# Side-chain replacements in a nanobody against a PIN family toxin

The target is a putative toxin-antitoxin system toxin component, PIN family, from Synechococcales.

Target sequence: MRRVRVFFDTNVLVSAFLARGLCADLLRLVLAEHTLVSSEVVISELREVLSRKGKLPIAQIHAIETFLRDQPIAPRPEQTLELGLIDADDEWVVASAVLIDADLFVTGDQGVLACVAPPIPIINPRGCWEQLRSPG

Starting nanobody, numbered sequentially along the chain: QVQLVESGGGLVQPGGSLRLSCAASGFTLEDYDNYWVRQAPGKGPEWLSHMNVFDDSTKYTDSVKGRFTISRDNAKNTLYLQMNSLKPDDTAVYYCVASDVEDGDKTYWGQGTQVTVSS

Structure prediction before any mutation:
């Protein structure tokens, strides 16, 4: 059975690291049975979000960054994709997932999920969980 | 019982302003991603603005950036869209949307409010 290369958008990672719930369970499943991939674009956004919440010590943010850098990581792409998303920053995130050859892009962002003809399958965390743990 | 109710739409001249409101009941807006979406006649939905559930950061599509501002009053459990420098192309039904990061089945839409920009 081929391992799936799973790319989480920034908010999915925030939810996975800061809360107990589906995103945390999904991250553990991916690490155990599949491949977590990410990018410098996501790491940069994640650092900003965790700092802006104003609650995480710098040491904890650094530990999370170190963990992510142990995974396959794409550099920032040289150009974005023209996907018509709400924000060009989201297009940079999707472009980095294409660059790292992700099989699935996981997001809870309804604007990104509404993307027409995406370059990679875009799926929400619930859908990803059900797809990856399904025997058939 | 979960409900989102938009208000504040109407007829306005080009260059004018409107403030849309979206009152939520049955759940707390602050715990969800919040969006404004519009649908013009004969077009698909356009996702205009997003307020992030984790840090309340805001993002806007290029067509409204600099003219529209999303905001939320947590005490009133109400989302707003301040629309300035309105253009005829902004004519549409405007919807507020609240969506859970993990469970897409927890996505709630309002009924929409009509905005018409015409001389």
């Amino acid at each position: 059975m081929r391992r799936v290369r799973v790319f989480f958008d920034t908010n999915v990672l925030v939810s996975a690291f800061l809360a107990r719930g589906l995103c945390a369970d999904l991250l553990r499943l991916v690490l155990a049975e599949h491949t977590l991939v990410s990018s410098e674009v996501v790491i940069s956004e994640l650092r900003e979000v965790l700092s802006r919440k104003g609650k995480l010590p710098i040491a904890q943010i650094h530990a999370i960054e170190t963990f992510l850098r142990d995974q396959p990581i794409a550099p920032r792409p040289e150009q974005t994709l023209e996907l018509g998303l709400i924000d060009a920053d989201d297009e940079w995130v999707v472009a980095s997932a294409v660059l790292i050859d992700a099989d699935l892009f996981v997001t809870g962002d309804q604007g990104v999920l509404a993307c027409v003809a995406p370059p990679i399958p875009i799926i929400n965390p619930r859908g990803c969980w059900e797809q990856l743990r399904s025997p058939g | 019982q979960v409900q989102l109710v938009e208000s504040g739409g109407g007829l306005v001249q080009p260059g004018g302003s409107l403030r849309l409101s979206c009152a939520a009941s049955g759940f707390t807006l602050e715990d969800y991603d919040n969006y404004w979406v519009r649908q013009a006649p004969g077009k698909g939905p356009e996702w205009l603005s997003h307020m992030n559930v984790f840090d309340d950061s805001t993002k806007y599509t290029d067509s409204v950036k600099g003219r529209f501002t999303i905001s939320r009053d947590n005490a009133k459990n109400t989302l707003y869209l301040q629309m300035n420098s309105l253009k005829p192309d902004d004519t549409a039904v405007y919807y507020c949307v609240a969506s859970d990061v993990e469970d897409g089945d927890k996505t709630y839409w309002g009924q929409g409010t009509q905005v018409t920009v015409s001389s």

None of these binders has been made or assayed; all structures and binding effects are computed.

## Step 1: Position 54

Against the starting design, our first reference, phenylalanine 54 to arginine likely loses heavily on binding. This CDR2 ring rests on the target's helical residues Asn11, Val14 and Ser15. The variant cannot be placed reliably, perhaps because a flexible, charged chain substitutes poorly for a flat, nonpolar face.

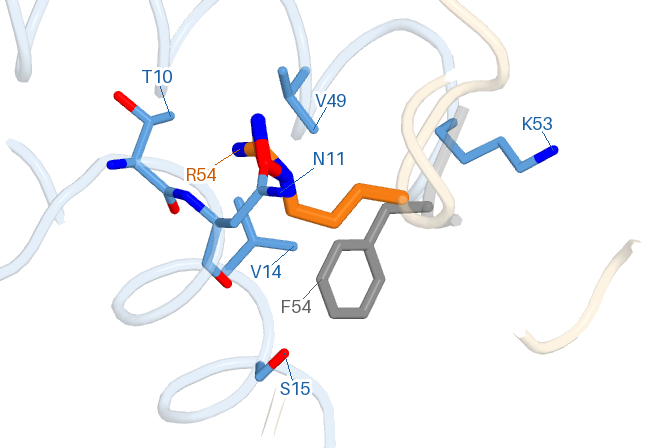
Phenylalanine 54 to arginine, with the old side chain gray, the new one orange, and target residues including Asn11, Val14 and Ser15 blue. Only one of the repeated predictions is pictured each time, with dashes for its possible hydrogen bonds; the description keeps to bonds found in a majority of the models.

## Step 2: Position 54

For phenylalanine 54 to asparagine, predicted binding worsens sharply. Again no dependable pose emerges. A small neutral amide fares badly too, which suggests that the loss of nonpolar bulk against target Val14 and its neighbors matters regardless of charge.

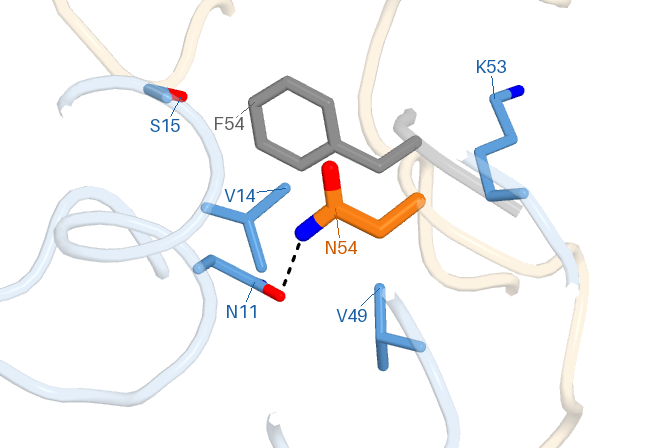
Phenylalanine 54 to asparagine near target Asn11, Val14 and Ser15.

## Step 3: Position 107

Between the reference and the threonine 107 to serine variant, the better predicted binder is the reference, by far. Thr107 in CDR3 lies against target Gln110, whereas the variant's placement is uncertain. Serine keeps the hydroxyl but lacks the methyl, so the branched shape may matter, although this contact hardly explains so large a drop.

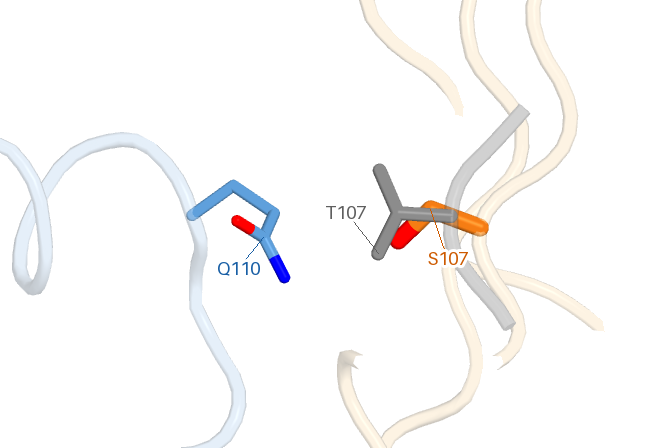
Threonine 107 to serine beside target Gln110.

## Step 4: Position 55

The sequence containing aspartate 55 to glutamine is predicted to bind more tightly. This CDR2 position trades a salt bridge with target Arg52 for packing on Val49, which a longer, uncharged side chain plausibly suits better. Elsewhere, binder His50 gains contact with target Ile86, binder Val101 meets target Asn11, and binder Lys59 shifts a salt bridge from target Asp90 to Asp89. The variant becomes the reference.

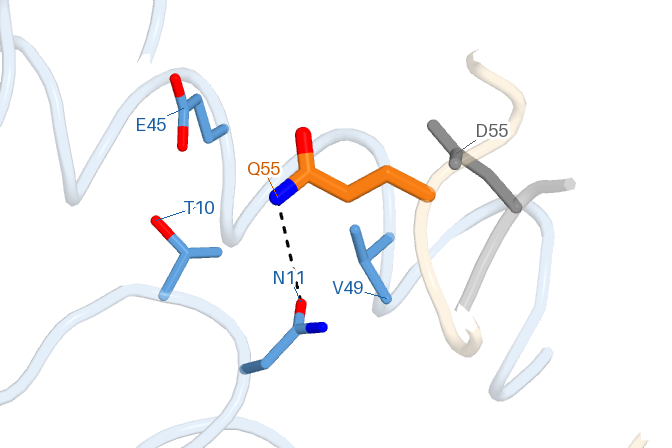
Aspartate 55 to glutamine near target Glu45 and Val49, with the earlier binder overlaid on the variant's pose.

## Step 5: Position 103

Benchmarked against the reference, the aspartate 103 to asparagine variant ranks lower for predicted binding. Neutralizing this CDR3 residue removes its salt bridge with target Arg126, leaving the amide against Leu22. Its binder neighbors also lose contacts: Val101 with target Asn11 and Val12, and Glu102 its packing on Leu22. In this version of the loop, the new contact apparently does not cover those losses.

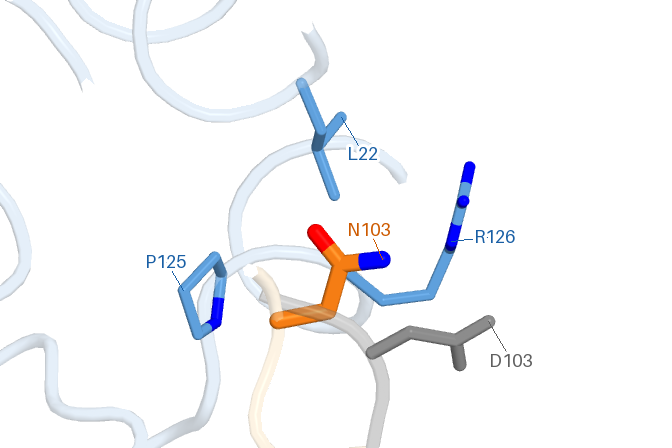
Aspartate 103 to asparagine near target Leu22 and Arg126.

## Step 6: Positions 35 and 100

Relative to the reference, tyrosine 35 to glutamate with aspartate 100 to phenylalanine makes the predicted interaction much weaker. Tyr35 in CDR1 hydrogen-bonds to target Asp109 and the Gln110 backbone, while Asp100 in CDR3 only grazes target Gly108. The variant has no trustworthy pose. Glutamate could repel Asp109, but the effects of the two replacements cannot be separated.

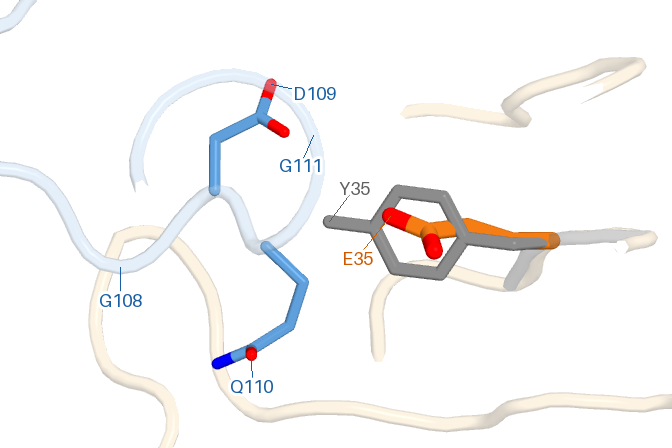
Tyrosine 35 to glutamate near target Asp109 and Gln110, with the variant overlaid on the earlier pose.

## Step 7: Positions 35 and 59

Against the reference, tyrosine 35 to glutamate with lysine 59 to arginine likely loses badly on binding. Lys59 in CDR2 forms salt bridges with target Asp87 and Asp89. Arginine preserves that charge, yet the complex cannot be modelled with confidence. Suspicion falls on Glu35, shared with step 6, though it is not tried alone.

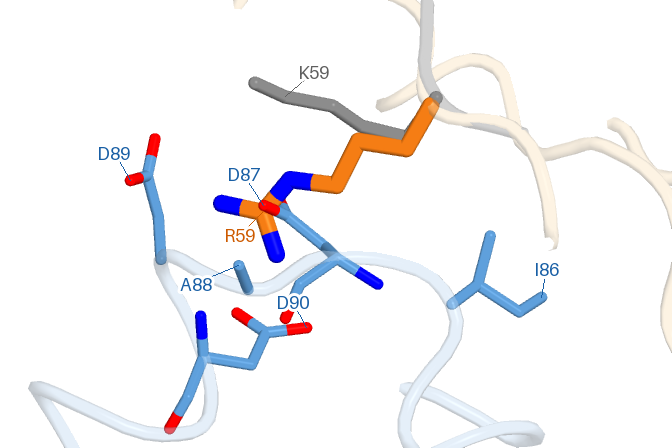
Lysine 59 to arginine near target Asp87 and Asp89, with the variant overlaid on the earlier pose.

## Step 8: Position 101

With valine 101 to threonine, computed binding worsens. The CDR3 valine nestles against target Asn11 and Val12, whereas threonine merely brushes Ser15. The two are similar in shape, so exchanging a methyl for a hydroxyl probably spoils a nonpolar contact.

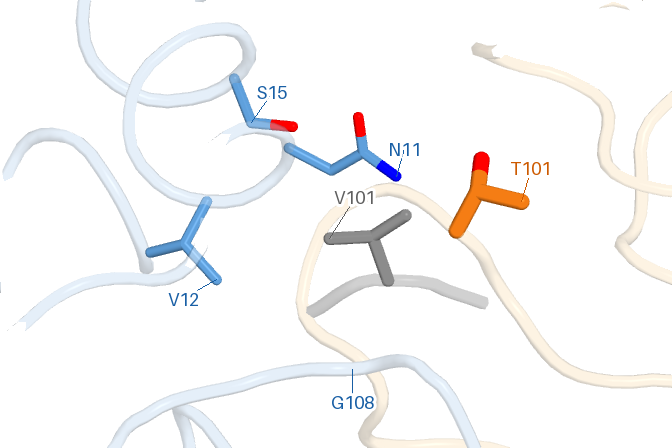
Valine 101 to threonine near target Asn11, Val12 and Ser15.

## Step 9: Position 35

Between the reference and the tyrosine 35 to phenylalanine variant, the better predicted binder is the reference. The ring stays on target Gln110 and reaches Ile86, but its hydrogen bonds to Asp109 and the Gln110 backbone disappear with the hydroxyl. Binder Ser99 also loses its hydrogen bond to Gln110, while binder Thr107 gains one. On this background, the added packing seems insufficient compensation.

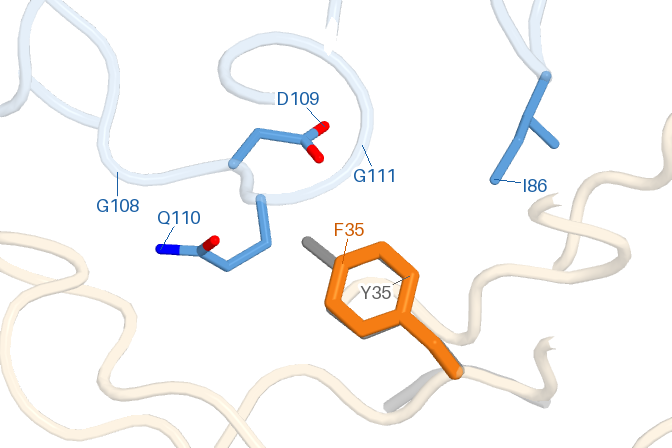
Tyrosine 35 to phenylalanine near target Ile86, Asp109 and Gln110.

## Step 10: Position 104

The sequence containing glycine 104 to lysine is expected to bind far more loosely. Gly104 in CDR3 makes only glancing contact with target Gln110 and Asn124, and the lysine variant finds no convincing pose. There may be no room for a side chain, or the loop may need glycine's backbone freedom.

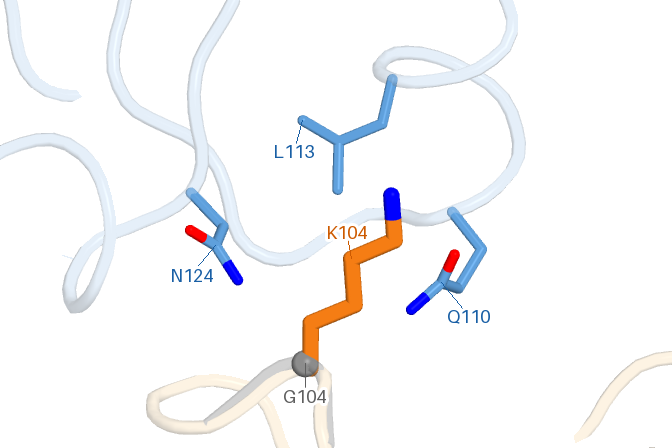
Glycine 104 to lysine near target Gln110 and Asn124.

## Step 11: Positions 102 and 103

Benchmarked against the reference, glutamate 102 to proline with aspartate 103 to asparagine ranks higher for predicted binding. Glu102 hydrogen-bonds to the backbone of target Leu22, Cys23 and Arg126. Pro102 instead sits against Ser15 and Cys23, with a backbone hydrogen bond to Gly108. Asn103 again exchanges the Arg126 salt bridge for contact with Leu22, and framework Trp47 gains packing on target Gly111 and Ala114.

Asn103 alone is unfavorable in step 5, so proline appears to tip the balance, perhaps by stiffening CDR3 in a better-fitting shape. Whether it needs Asn103 is unknown. Both enter the reference.

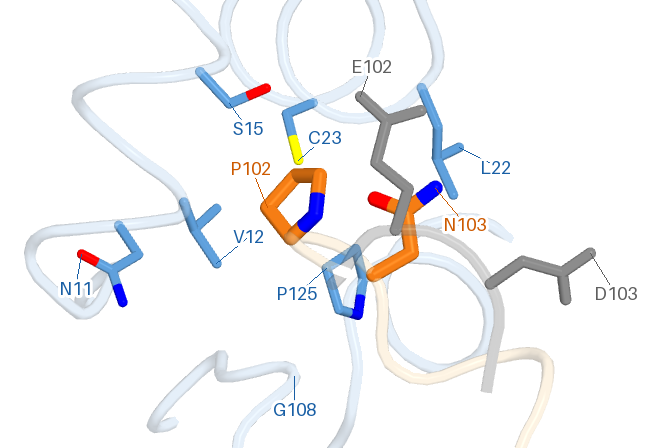
Glutamate 102 to proline and aspartate 103 to asparagine near target Ser15, Leu22 and Cys23, with the earlier binder overlaid on the variant's pose.

## Step 12: Position 35

Relative to the current reference, tyrosine 35 to phenylalanine makes the predicted interaction stronger. The hydroxyl's hydrogen bonds vanish as in step 9, but the ring now contacts target Gly111 as well as Ile86 and Gln110, and binder Ser99 loses no hydrogen bond. The altered CDR3 may let a purely nonpolar ring settle better, even though binder Asp33 now approaches the like charge of target Asp109. Phe35 is carried forward.

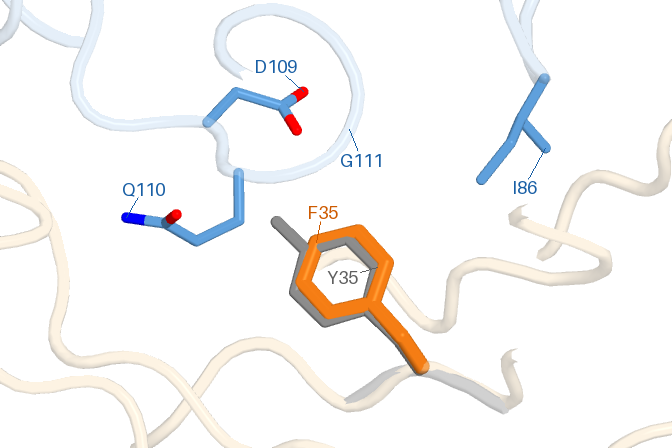
Tyrosine 35 to phenylalanine near target Ile86, Gln110 and Gly111.

## Step 13: Position 107

Against the reference, threonine 107 to valine likely wins on binding. Valine gives up a hydrogen bond to target Gln110 but still leans on it. Binder Phe54 gains contact with target Thr10, and binder Asp105 hydrogen-bonds to target Asn124, while Phe35 leaves Gly111. Taken with step 3, this suggests that branching matters more here than a hydroxyl. Val107 joins the reference.

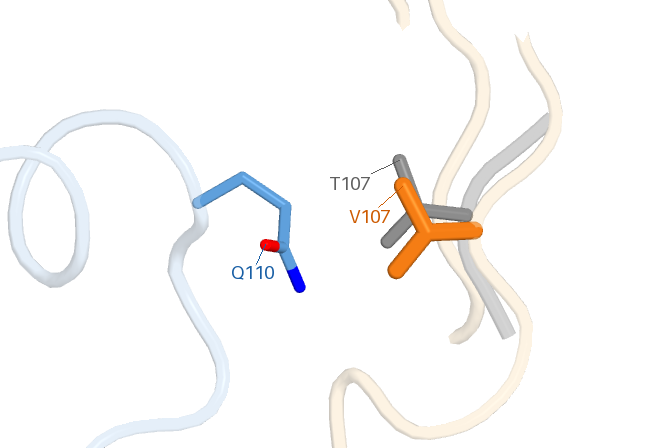
Threonine 107 to valine beside target Gln110.

## Step 14: Positions 54 and 103

For phenylalanine 54 to tyrosine with asparagine 103 to arginine, predicted binding worsens greatly. Phe54 covers target Thr10, Asn11, Val14 and Val49, but tyrosine retains only Asn11. Arg103 stays on target Leu22 yet brings positive charge near Arg126, and binder Asp105 loses its links to Arg126 and Asn124. Lost packing, repulsion or both could be responsible.

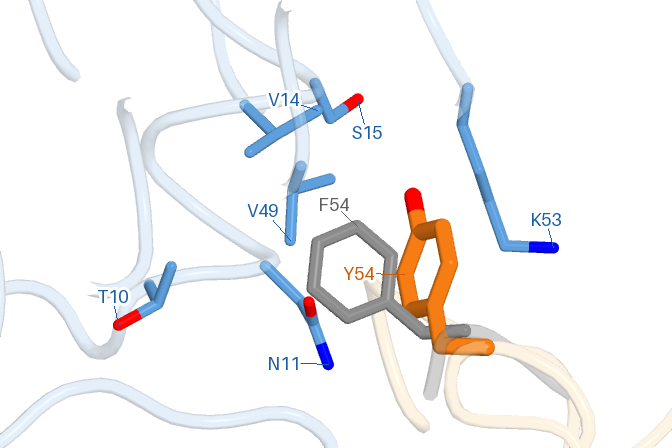
Phenylalanine 54 to tyrosine near target Thr10, Asn11, Val14 and Val49.

## Step 15: Position 56

Between the reference and the aspartate 56 to glutamate variant, neither is clearly the better predicted binder. The longer CDR2 acid keeps the salt bridge to target Lys53 and adds one to Arg52. Its greater flexibility may offset that gain. The reference keeps Asp56.

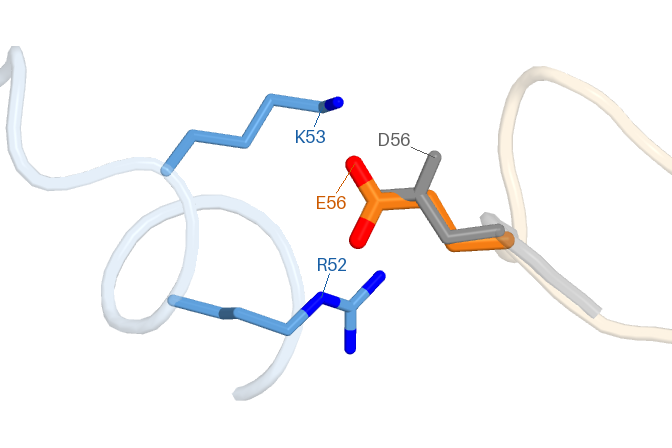
Aspartate 56 to glutamate near target Arg52 and Lys53.

## What the predictions favor

The best design comes from step 13 and carries Phe35, Gln55, Pro102, Asn103 and Val107. It is predicted to bind far better than the start, with a confidently modelled interface.

Final sequence: QVQLVESGGGLVQPGGSLRLSCAASGFTLEDYDNFWVRQAPGKGPEWLSHMNVFQDSTKYTDSVKGRFTISRDNAKNTLYLQMNSLKPDDTAVYYCVASDVPNGDKVYWGQGTQVTVSS

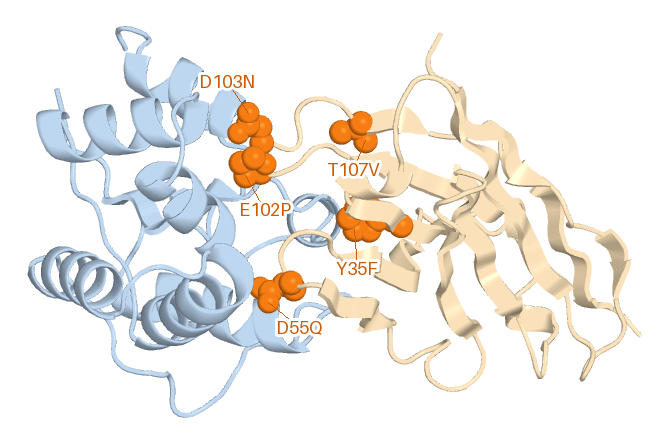
The final complex, with the target pale blue, the binder pale orange, and side chains that differ from the start as orange spheres.

The predictions favor nonpolar packing in two regions. Binder Phe54 covers target Thr10, Asn11, Val14 and Val49, and every variant placing a more polar residue there fares much worse. Binder Phe35, Trp47 and His50 gather on target Ile86, while Ser99 and a branched, nonpolar residue at 107 engage target Gln110.

In CDR3, the favored arrangement is Pro102 against target Ser15 and Cys23, neutral Asn103 on Leu22, and Gly104, whose backbone hydrogen-bonds to Gln110 and Asn124. Phe35 is preferred to tyrosine only once Pro102 and Asn103 are present, and Asn103 appears in a favored design only alongside Pro102.

Binder acids at 56 and 105 meet target Lys53 and Arg126, respectively, but salt bridges do not guarantee a gain: neutral glutamine is preferred to aspartate at 55. The predictions argue against serine at 107, lysine at 104 and, in the earlier loop, threonine at 101. Less certainly, since each is tried only in combination, they discourage an acid at 35 near target Asp109 and a positive charge at 103 near target Arg126.